The target was a response regulator from Flavobacteriaceae, a type of protein used in bacterial two-component signalling.

Target sequence: MTDKILVIDDDPIIRKLTQRLLKIAEFSDESQVFTNGFDALVYLKQEHHSDVRFVIFLDINMPKMNGWEFLEQLEKENFDYNMSIFLITSSVDQNDHFRAKVNTAVRDIITKPFTLKKLKSLKSII

The starting design was a 66-residue helical minibinder: NPDDGVVTPDEFQAVVNVVAARMMNEPVSPKAQARYEYLAKRFAKNPEALAELEKEMDKIEKKVLQ

Computed backbone of the complex, before any changes:
């Protein structure tokens, strides 16, 4: 089982910081970053394999294709991939939390930026 | 003008302090976090500031992983 880690966020500081935190937390030494959901979808199609689990840190608030629209596209294309998706938000909006809980592809919703403590806790629920 | 991407040395350091705290698993006050969020928009328009910030992240990462 190979974990492929994706960080999907349009903020360049958050992308770089998240990659560093993943390395420091011993979550992954290698992660792929995307500024938008379209490029991430191309990557998923190219890298999908029966031995691969995708671990996706997905920003909700993105231009062009927000995190919810990305999730809708995954469902529409009927991807049957092994994926653990963590939604990342800038707020504690209860509507976003309820919406995340009803989506079976979403493992958890997290307020950004990550702390190392939070990130280490996520390793047990991939 | 925040839209022009200009970052002063004090503003750069304020962002570095928050990034460093996150990488070192240290708390960040709500005030420092709010200032970081305001300033981070300028970094998105300033490739030189982003490159310098990445150099600071390299230094912090080395320290943490030793």
């Amino acid at each position: 089982m190979t974990d492929k880690i994706l960080v999907i966020d349009d903020d360049p500081i958050i992308r770089k910081l998240t990659q560093r935190l993943l390395k420091i937390a011993e979550f992954s030494d290698e992660s792929q970053v995307f500024t938008n959901g379209f490029d991430a979808l191309v990557y998923l199609k190219q890298e999908h394999h029966s031995d691969v689990r995708f671990v996706i840190f997905l920003d909700i608030n993105m231009p062009k294709m927000n995190g919810w629209e990305f999730l809708e596209q995954l469902e529409k294309e009927n991807f049957d991939y092994n994926m653990s998706i963590f939604l990342i938000t800038s707020s504690v909006d209860q509507n976003d939390h309820f919406r995340a809980k009803v989506n079976t592809a979403v493992r958890d919703i997290i307020t950004k930026p990550f702390t190392l403590k939070k990130l280490k806790s996520l390793k047990s629920i991939i | 003008n925040p839209d022009d991407g200009v970052v002063t040395p004090d503003e750069f350091q304020a962002v570095v302090n928050v990034v460093a705290a996150r990488m070192m698993n240290e708390p960040v006050s709500p005030k420092a976090q709010a200032r970081y969020e305001y300033l981070a928009k300028r970094f998105a328009k300033n490739p030189e500031a982003l490159a310098e910030l990445e150099k600071e992240m390299d230094k912090i990462e080395k320290k943490v992983l030793q």

The site combined a hydrophobic helical face (Pro12, Ile13, Ile14, Leu17, Leu21, Ile24), the basic Lys16 and Arg20, nearby Asp11, and the stretch from Lys112 to Lys117. All structures and binding outcomes here were computed, not measured.

## Mutant 1: positions 53 and 65

Leu53 to Trp with Leu65 to Met made the binder far less sticky in prediction than the starting design, the first template. Leu53, in helix 3, had rested against target Ile13, while Leu65 only grazed the target. No reliable complex emerged, so crowding by Trp was only a guess.

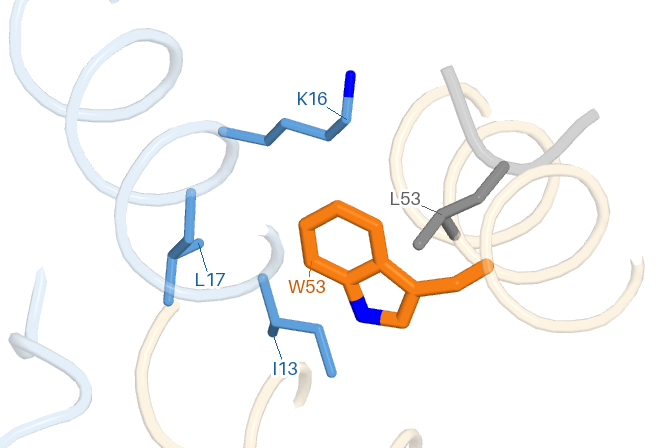
Leu53 to Trp near target Ile13, Lys16 and Leu17, with the old side chain gray, the new one orange and target residues blue. Here and below, any dashes link polar atoms that lie close in one sampled model; the discussion ignores those that don't recur across predictions.

## Mutant 2: positions 15 and 23

With Val15 to Tyr and Met23 to Thr, the mutant looked like a far worse binder in modelling. In helix 1, Val15 had brushed target Ile13, and Met23 had reached target Leu17, Arg20 and Ile24. Thr may have been too short, or Tyr too large, but the binder could not be placed dependably.

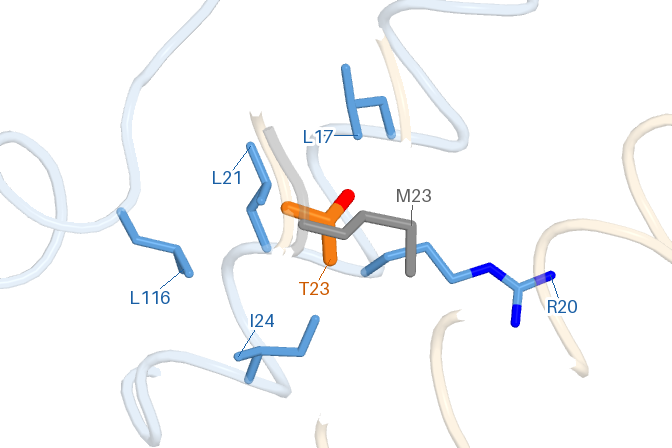
Met23 to Thr, overlaid on the earlier pose, near target Leu17, Arg20 and Ile24.

## Mutant 3: positions 25 and 36

Asn25 to Asp with Tyr36 to Arg was expected to raise affinity, and became the template. Tyr36, in helix 2, had touched target Ile13. Arg kept that contact, added target Ile14 and formed a salt bridge with target Asp11, suiting a hydrophobic patch with an acidic edge. The binder's loop residue 25 stayed against target Leu116. Arg seemed the likelier contributor, though neither change was tested alone.

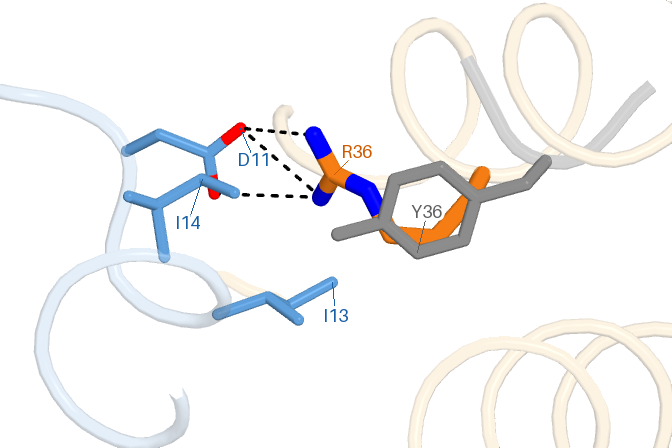
Tyr36 to Arg beside target Asp11, Ile13 and Ile14.

## Mutant 4: positions 36 and 61

Given Arg36 to Lys and Glu61 to Ala, the binder was predicted to hold far more loosely. No trustworthy pose resulted. Lys retained the charge but lacked Arg's broad guanidinium for meeting target Asp11, while Ala could not replace Glu61's salt bridges from helix 3 to target Arg20 and Lys23.

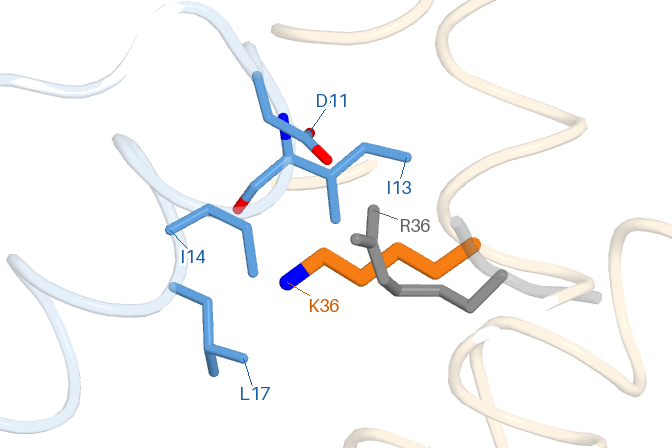
Arg36 to Lys, overlaid on the earlier pose, near target Asp11, Ile13 and Ile14.

## Mutant 5: positions 15 and 25

Val15 to Ile with Asp25 to Ala left the modelled binder much less sticky. In the template, Val15 lay against target Ile13 and Asp25 against target Leu116. Ile added bulk and Ala removed a charge, but without a credible complex the cause stayed open.

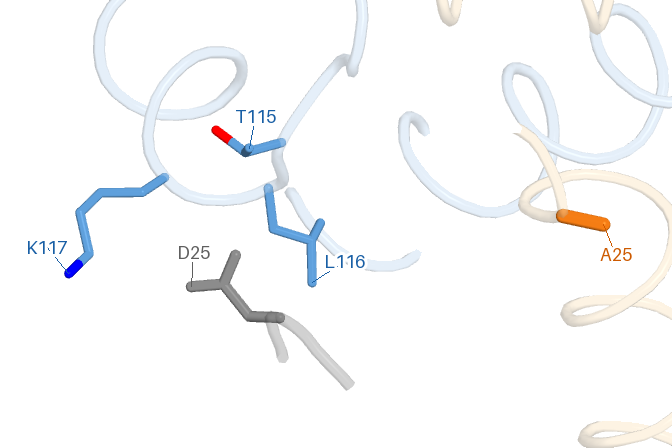
Asp25 to Ala, overlaid on the earlier pose, near target Thr115, Leu116 and Lys117.

## Mutant 6: positions 50 and 57

The mutant with Leu50 to Phe and Met57 to Phe looked like a worse binder in prediction. Both sat in helix 3. Phe50 added target Ile13 to its contacts, but Phe57 lost target Leu17, and binder Met23 traded target Arg20 and Ile24 for Leu21. A rigid ring perhaps fitted this helical face less well than flexible Met.

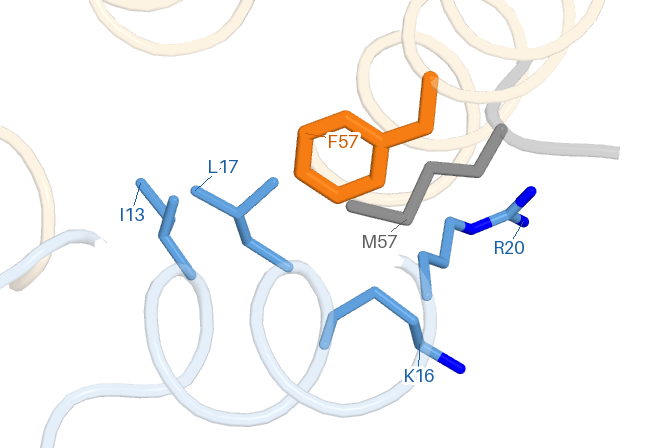
Met57 to Phe near target Lys16, Leu17 and Arg20.

## Mutant 7: positions 25 and 54

Asp25 to Glu with Glu54 to Pro was expected to lower affinity sharply. The placement was uncertain. Glu merely lengthened the acid beside target Leu116, whereas Pro removed salt bridges to target Lys16 and Arg20 and may have distorted helix 3.

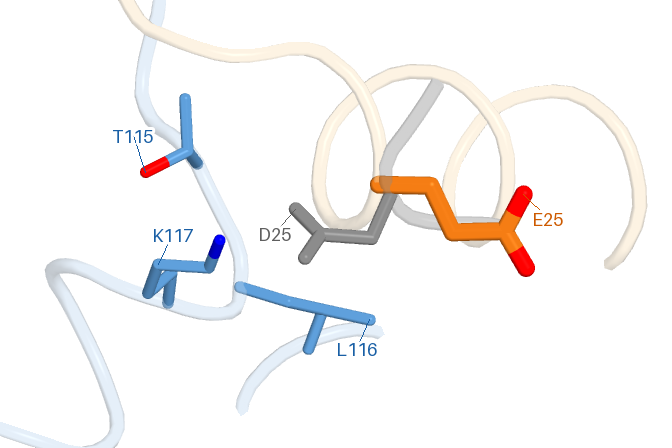
Asp25 to Glu, overlaid on the earlier pose, near target Thr115, Leu116 and Lys117.

## Mutant 8: positions 23 and 36

Once Met23 to Gly and Arg36 to Met were in, predicted binding was far looser. No convincing complex formed. Gly gave up the side chain covering target Leu17 and tends to destabilize helices, while neutral Met could not pair with target Asp11.

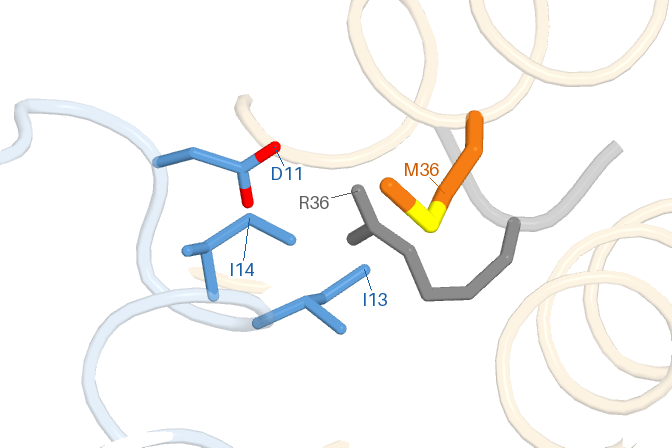
Arg36 to Met near target Asp11, Ile13 and Ile14.

## Mutant 9: positions 22 and 57

Arg22 to Gly with Met57 to Arg rendered the binder far less sticky, as computed. Arg22, in helix 1, had lain against target Leu17 and Pro113, a surface Gly could not cover. Arg57 would have brought positive charge toward target Lys16 and Arg20. With the pose unresolved, both explanations remained tentative.

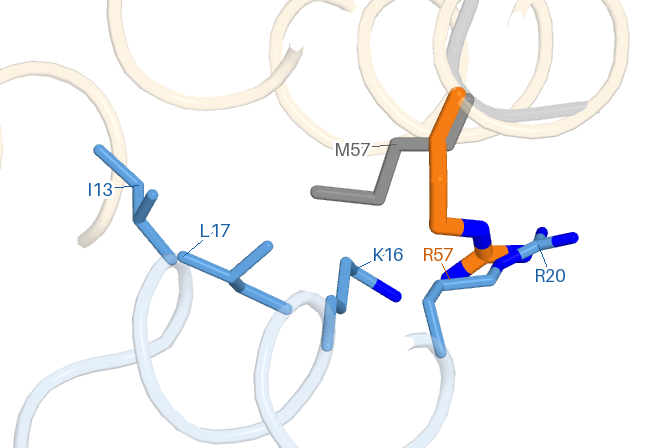
Met57 to Arg, overlaid on the earlier pose, near target Lys16, Leu17 and Arg20.

## Mutant 10: positions 22 and 23

Arg22 to Met with Met23 to Lys gave what modelled as a much poorer binder. Met22 kept target Leu17 and Pro113 and gained a backbone hydrogen bond with target Leu116. The binder's new Lys23 retained only target Leu17, losing Arg20 and Ile24. Its charge probably suited this hydrophobic, Arg-flanked spot badly.

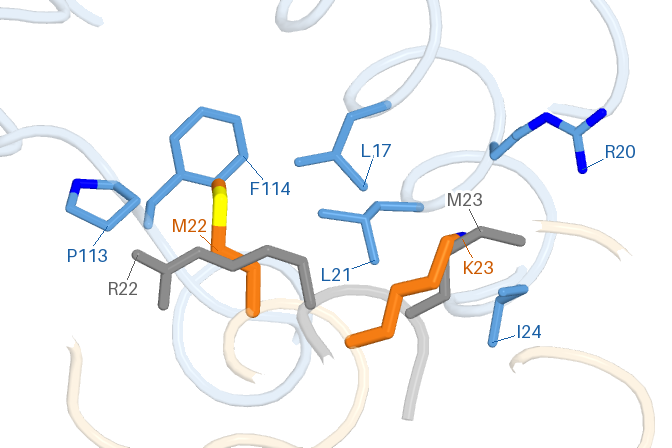
Met23 to Lys and Arg22 to Met near target Leu17, Arg20, Ile24 and Pro113.

## Mutant 11: positions 43 and 61

Phe43 to Ile with Glu61 to Val was expected to cut affinity heavily. Phe43, in helix 2, had covered target Ile13, but the smaller Ile made no lasting contact. Val61 touched target Arg20 without Glu's salt bridges. The binder shifted, possibly because both holds had loosened.

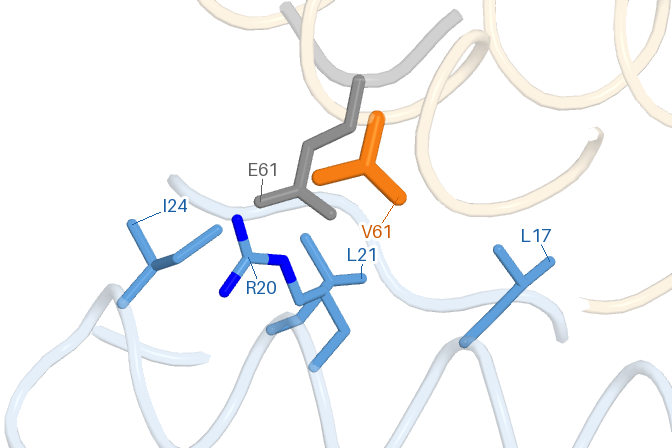
Glu61 to Val near target Arg20 and Ile24, with the old binder overlaid on the new pose.

## Mutant 12: positions 43 and 53

With Phe43 to Met and Leu53 to Asn, the binder was predicted to attach far more weakly. Both original residues had leaned on target Ile13. Met43 now only skimmed it, and polar Asn53 just grazed target Pro12. The pose moved and helix 1 residues met Ile13 instead, apparently a poor substitute.

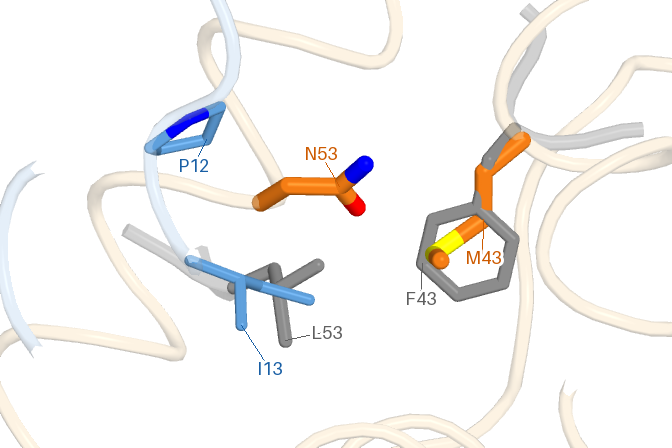
Phe43 to Met and Leu53 to Asn near target Pro12 and Ile13, with the old binder overlaid on the new pose.

## Mutant 13: positions 19 and 36

Val19 to Trp with Arg36 to Trp greatly reduced predicted stickiness. No dependable pose was found. Val19, in helix 1, had lightly touched target Ile13 and Leu17, perhaps with little room to spare, and Trp36 offered no charge for target Asp11.

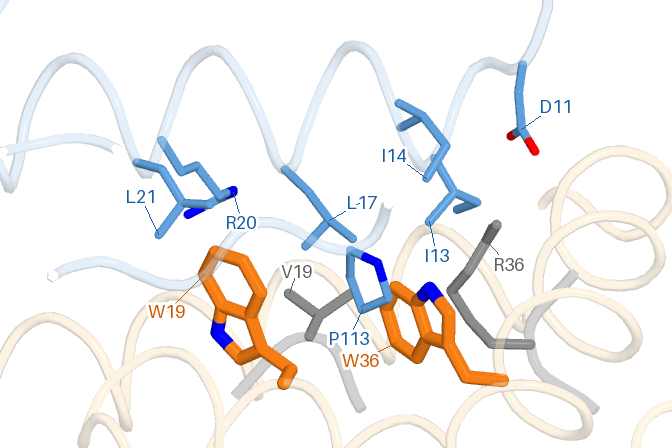
Arg36 to Trp and Val19 to Trp near target Asp11, Ile13, Ile14 and Leu17.

## Mutant 14: positions 54 and 61

Carrying Glu54 to Arg and Glu61 to Asp, the mutant looked far worse than the template in prediction. Arg54 replaced salt bridges to target Lys16 and Arg20 with a probably repulsive approach to Arg20. Asp61 still paired with target Arg20 but lost target Lys23. Binder Met23 and Met57 both left target Leu17.

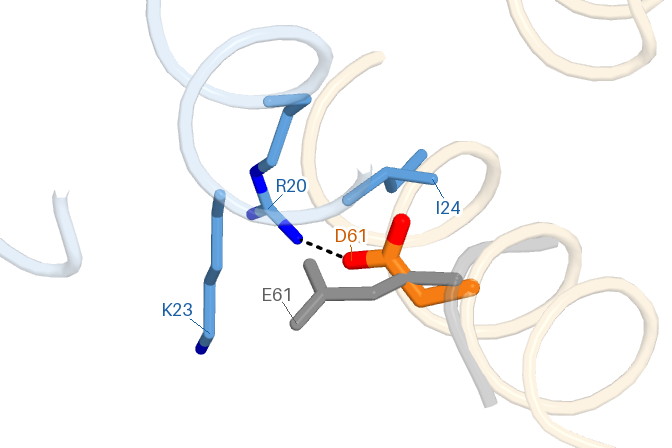
Glu61 to Asp near target Arg20, Lys23 and Ile24.

## Mutant 15: positions 19 and 65

Val19 to Ser with Leu65 to Trp was expected to lower affinity greatly. The complex could not be modelled reliably. Val19 had only brushed target Ile13 and Leu17, and Leu65 target Ile24, so these contacts did not explain the drop.

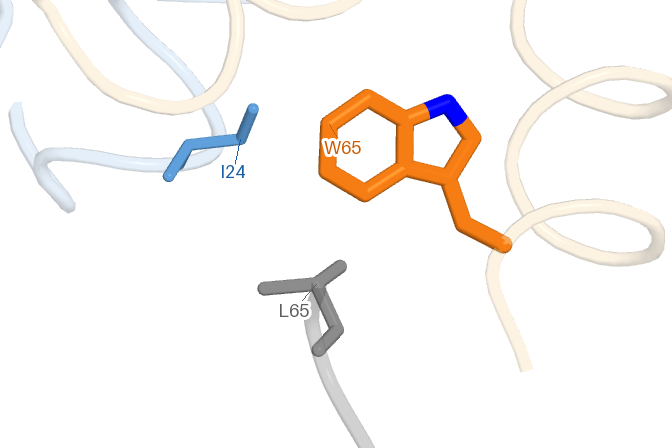
Leu65 to Trp, overlaid on the earlier pose, near target Ile24.

## Mutant 16: positions 22 and 61

After Arg22 to Ile and Glu61 to Asp, the binder was predicted to bind about as before, and the template stayed. Ile22 kept target Leu17 and Pro113 and added Leu21. Asp61 again paired with target Arg20 alone. Its tolerance here suggested that Arg54 had been the main problem in mutant 14.

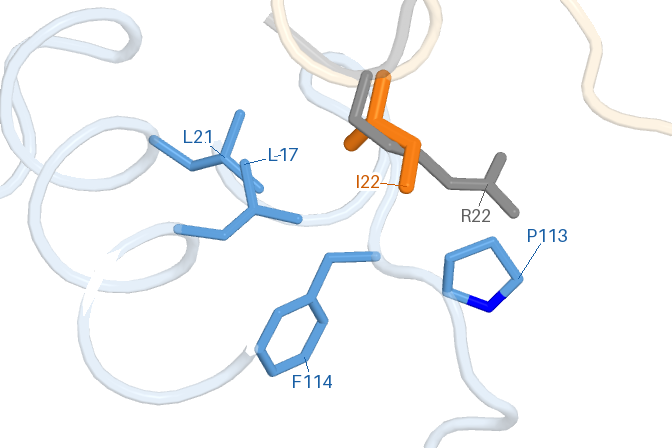
Arg22 to Ile near target Leu17, Leu21 and Pro113.

## Mutant 17: positions 22 and 33

Arg22 to Met with Gln33 to Trp made the modelled binder stickier, and both were kept. Gln33, in helix 2, had only grazed target Pro113, whereas Trp's broad ring lay against target Ile14, Lys112 and Pro113. Met22 repeated its contacts from mutant 10, including the backbone bond to target Leu116, which pointed to binder Lys23 as the liability there. How the two changes shared the gain was unresolved.

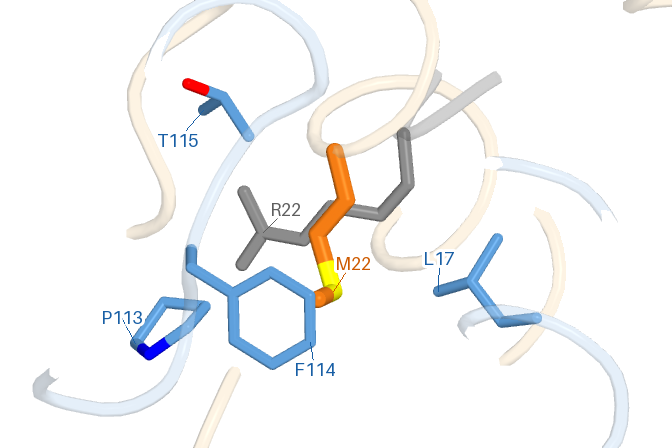
Arg22 to Met near target Leu17, Pro113 and Phe114.

## What the predictions favored

Mutant 17 was the best design, with a confidently modelled interface and far better predicted binding than the start. It carried Arg22 to Met, Asn25 to Asp, Gln33 to Trp and Tyr36 to Arg.

Final sequence: NPDDGVVTPDEFQAVVNVVAAMMMDEPVSPKAWARREYLAKRFAKNPEALAELEKEMDKIEKKVLQ

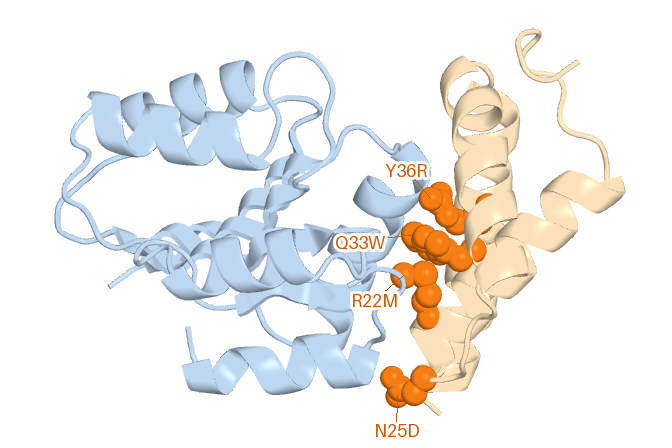
The final complex, with the target pale blue, the binder pale orange and changed side chains as orange spheres.

The predictions favored a hydrophobic centre: binder Phe43 and Leu53 on target Ile13, Met23 and Met57 over target Leu17, a nonpolar residue at 22 reaching target Pro113, and a large aromatic at 33 between target Ile14 and Pro113. Around it, they favored binder Arg36 facing target Asp11, acids at 54, 58 and 61 facing target Lys16 and Arg20, and Asp25 hydrogen bonding to the target's backbone at Leu116 and Lys117.

Changes always came in pairs, so the cautions were inferences. The predictions argued against positive charge at binder positions 23, 54 and 57, Gly or Pro at helical contacts, Trp at 19 or 53, replacing Arg36, removing the acid at 61, and shrinking the side chains that covered target Ile13 and Leu17.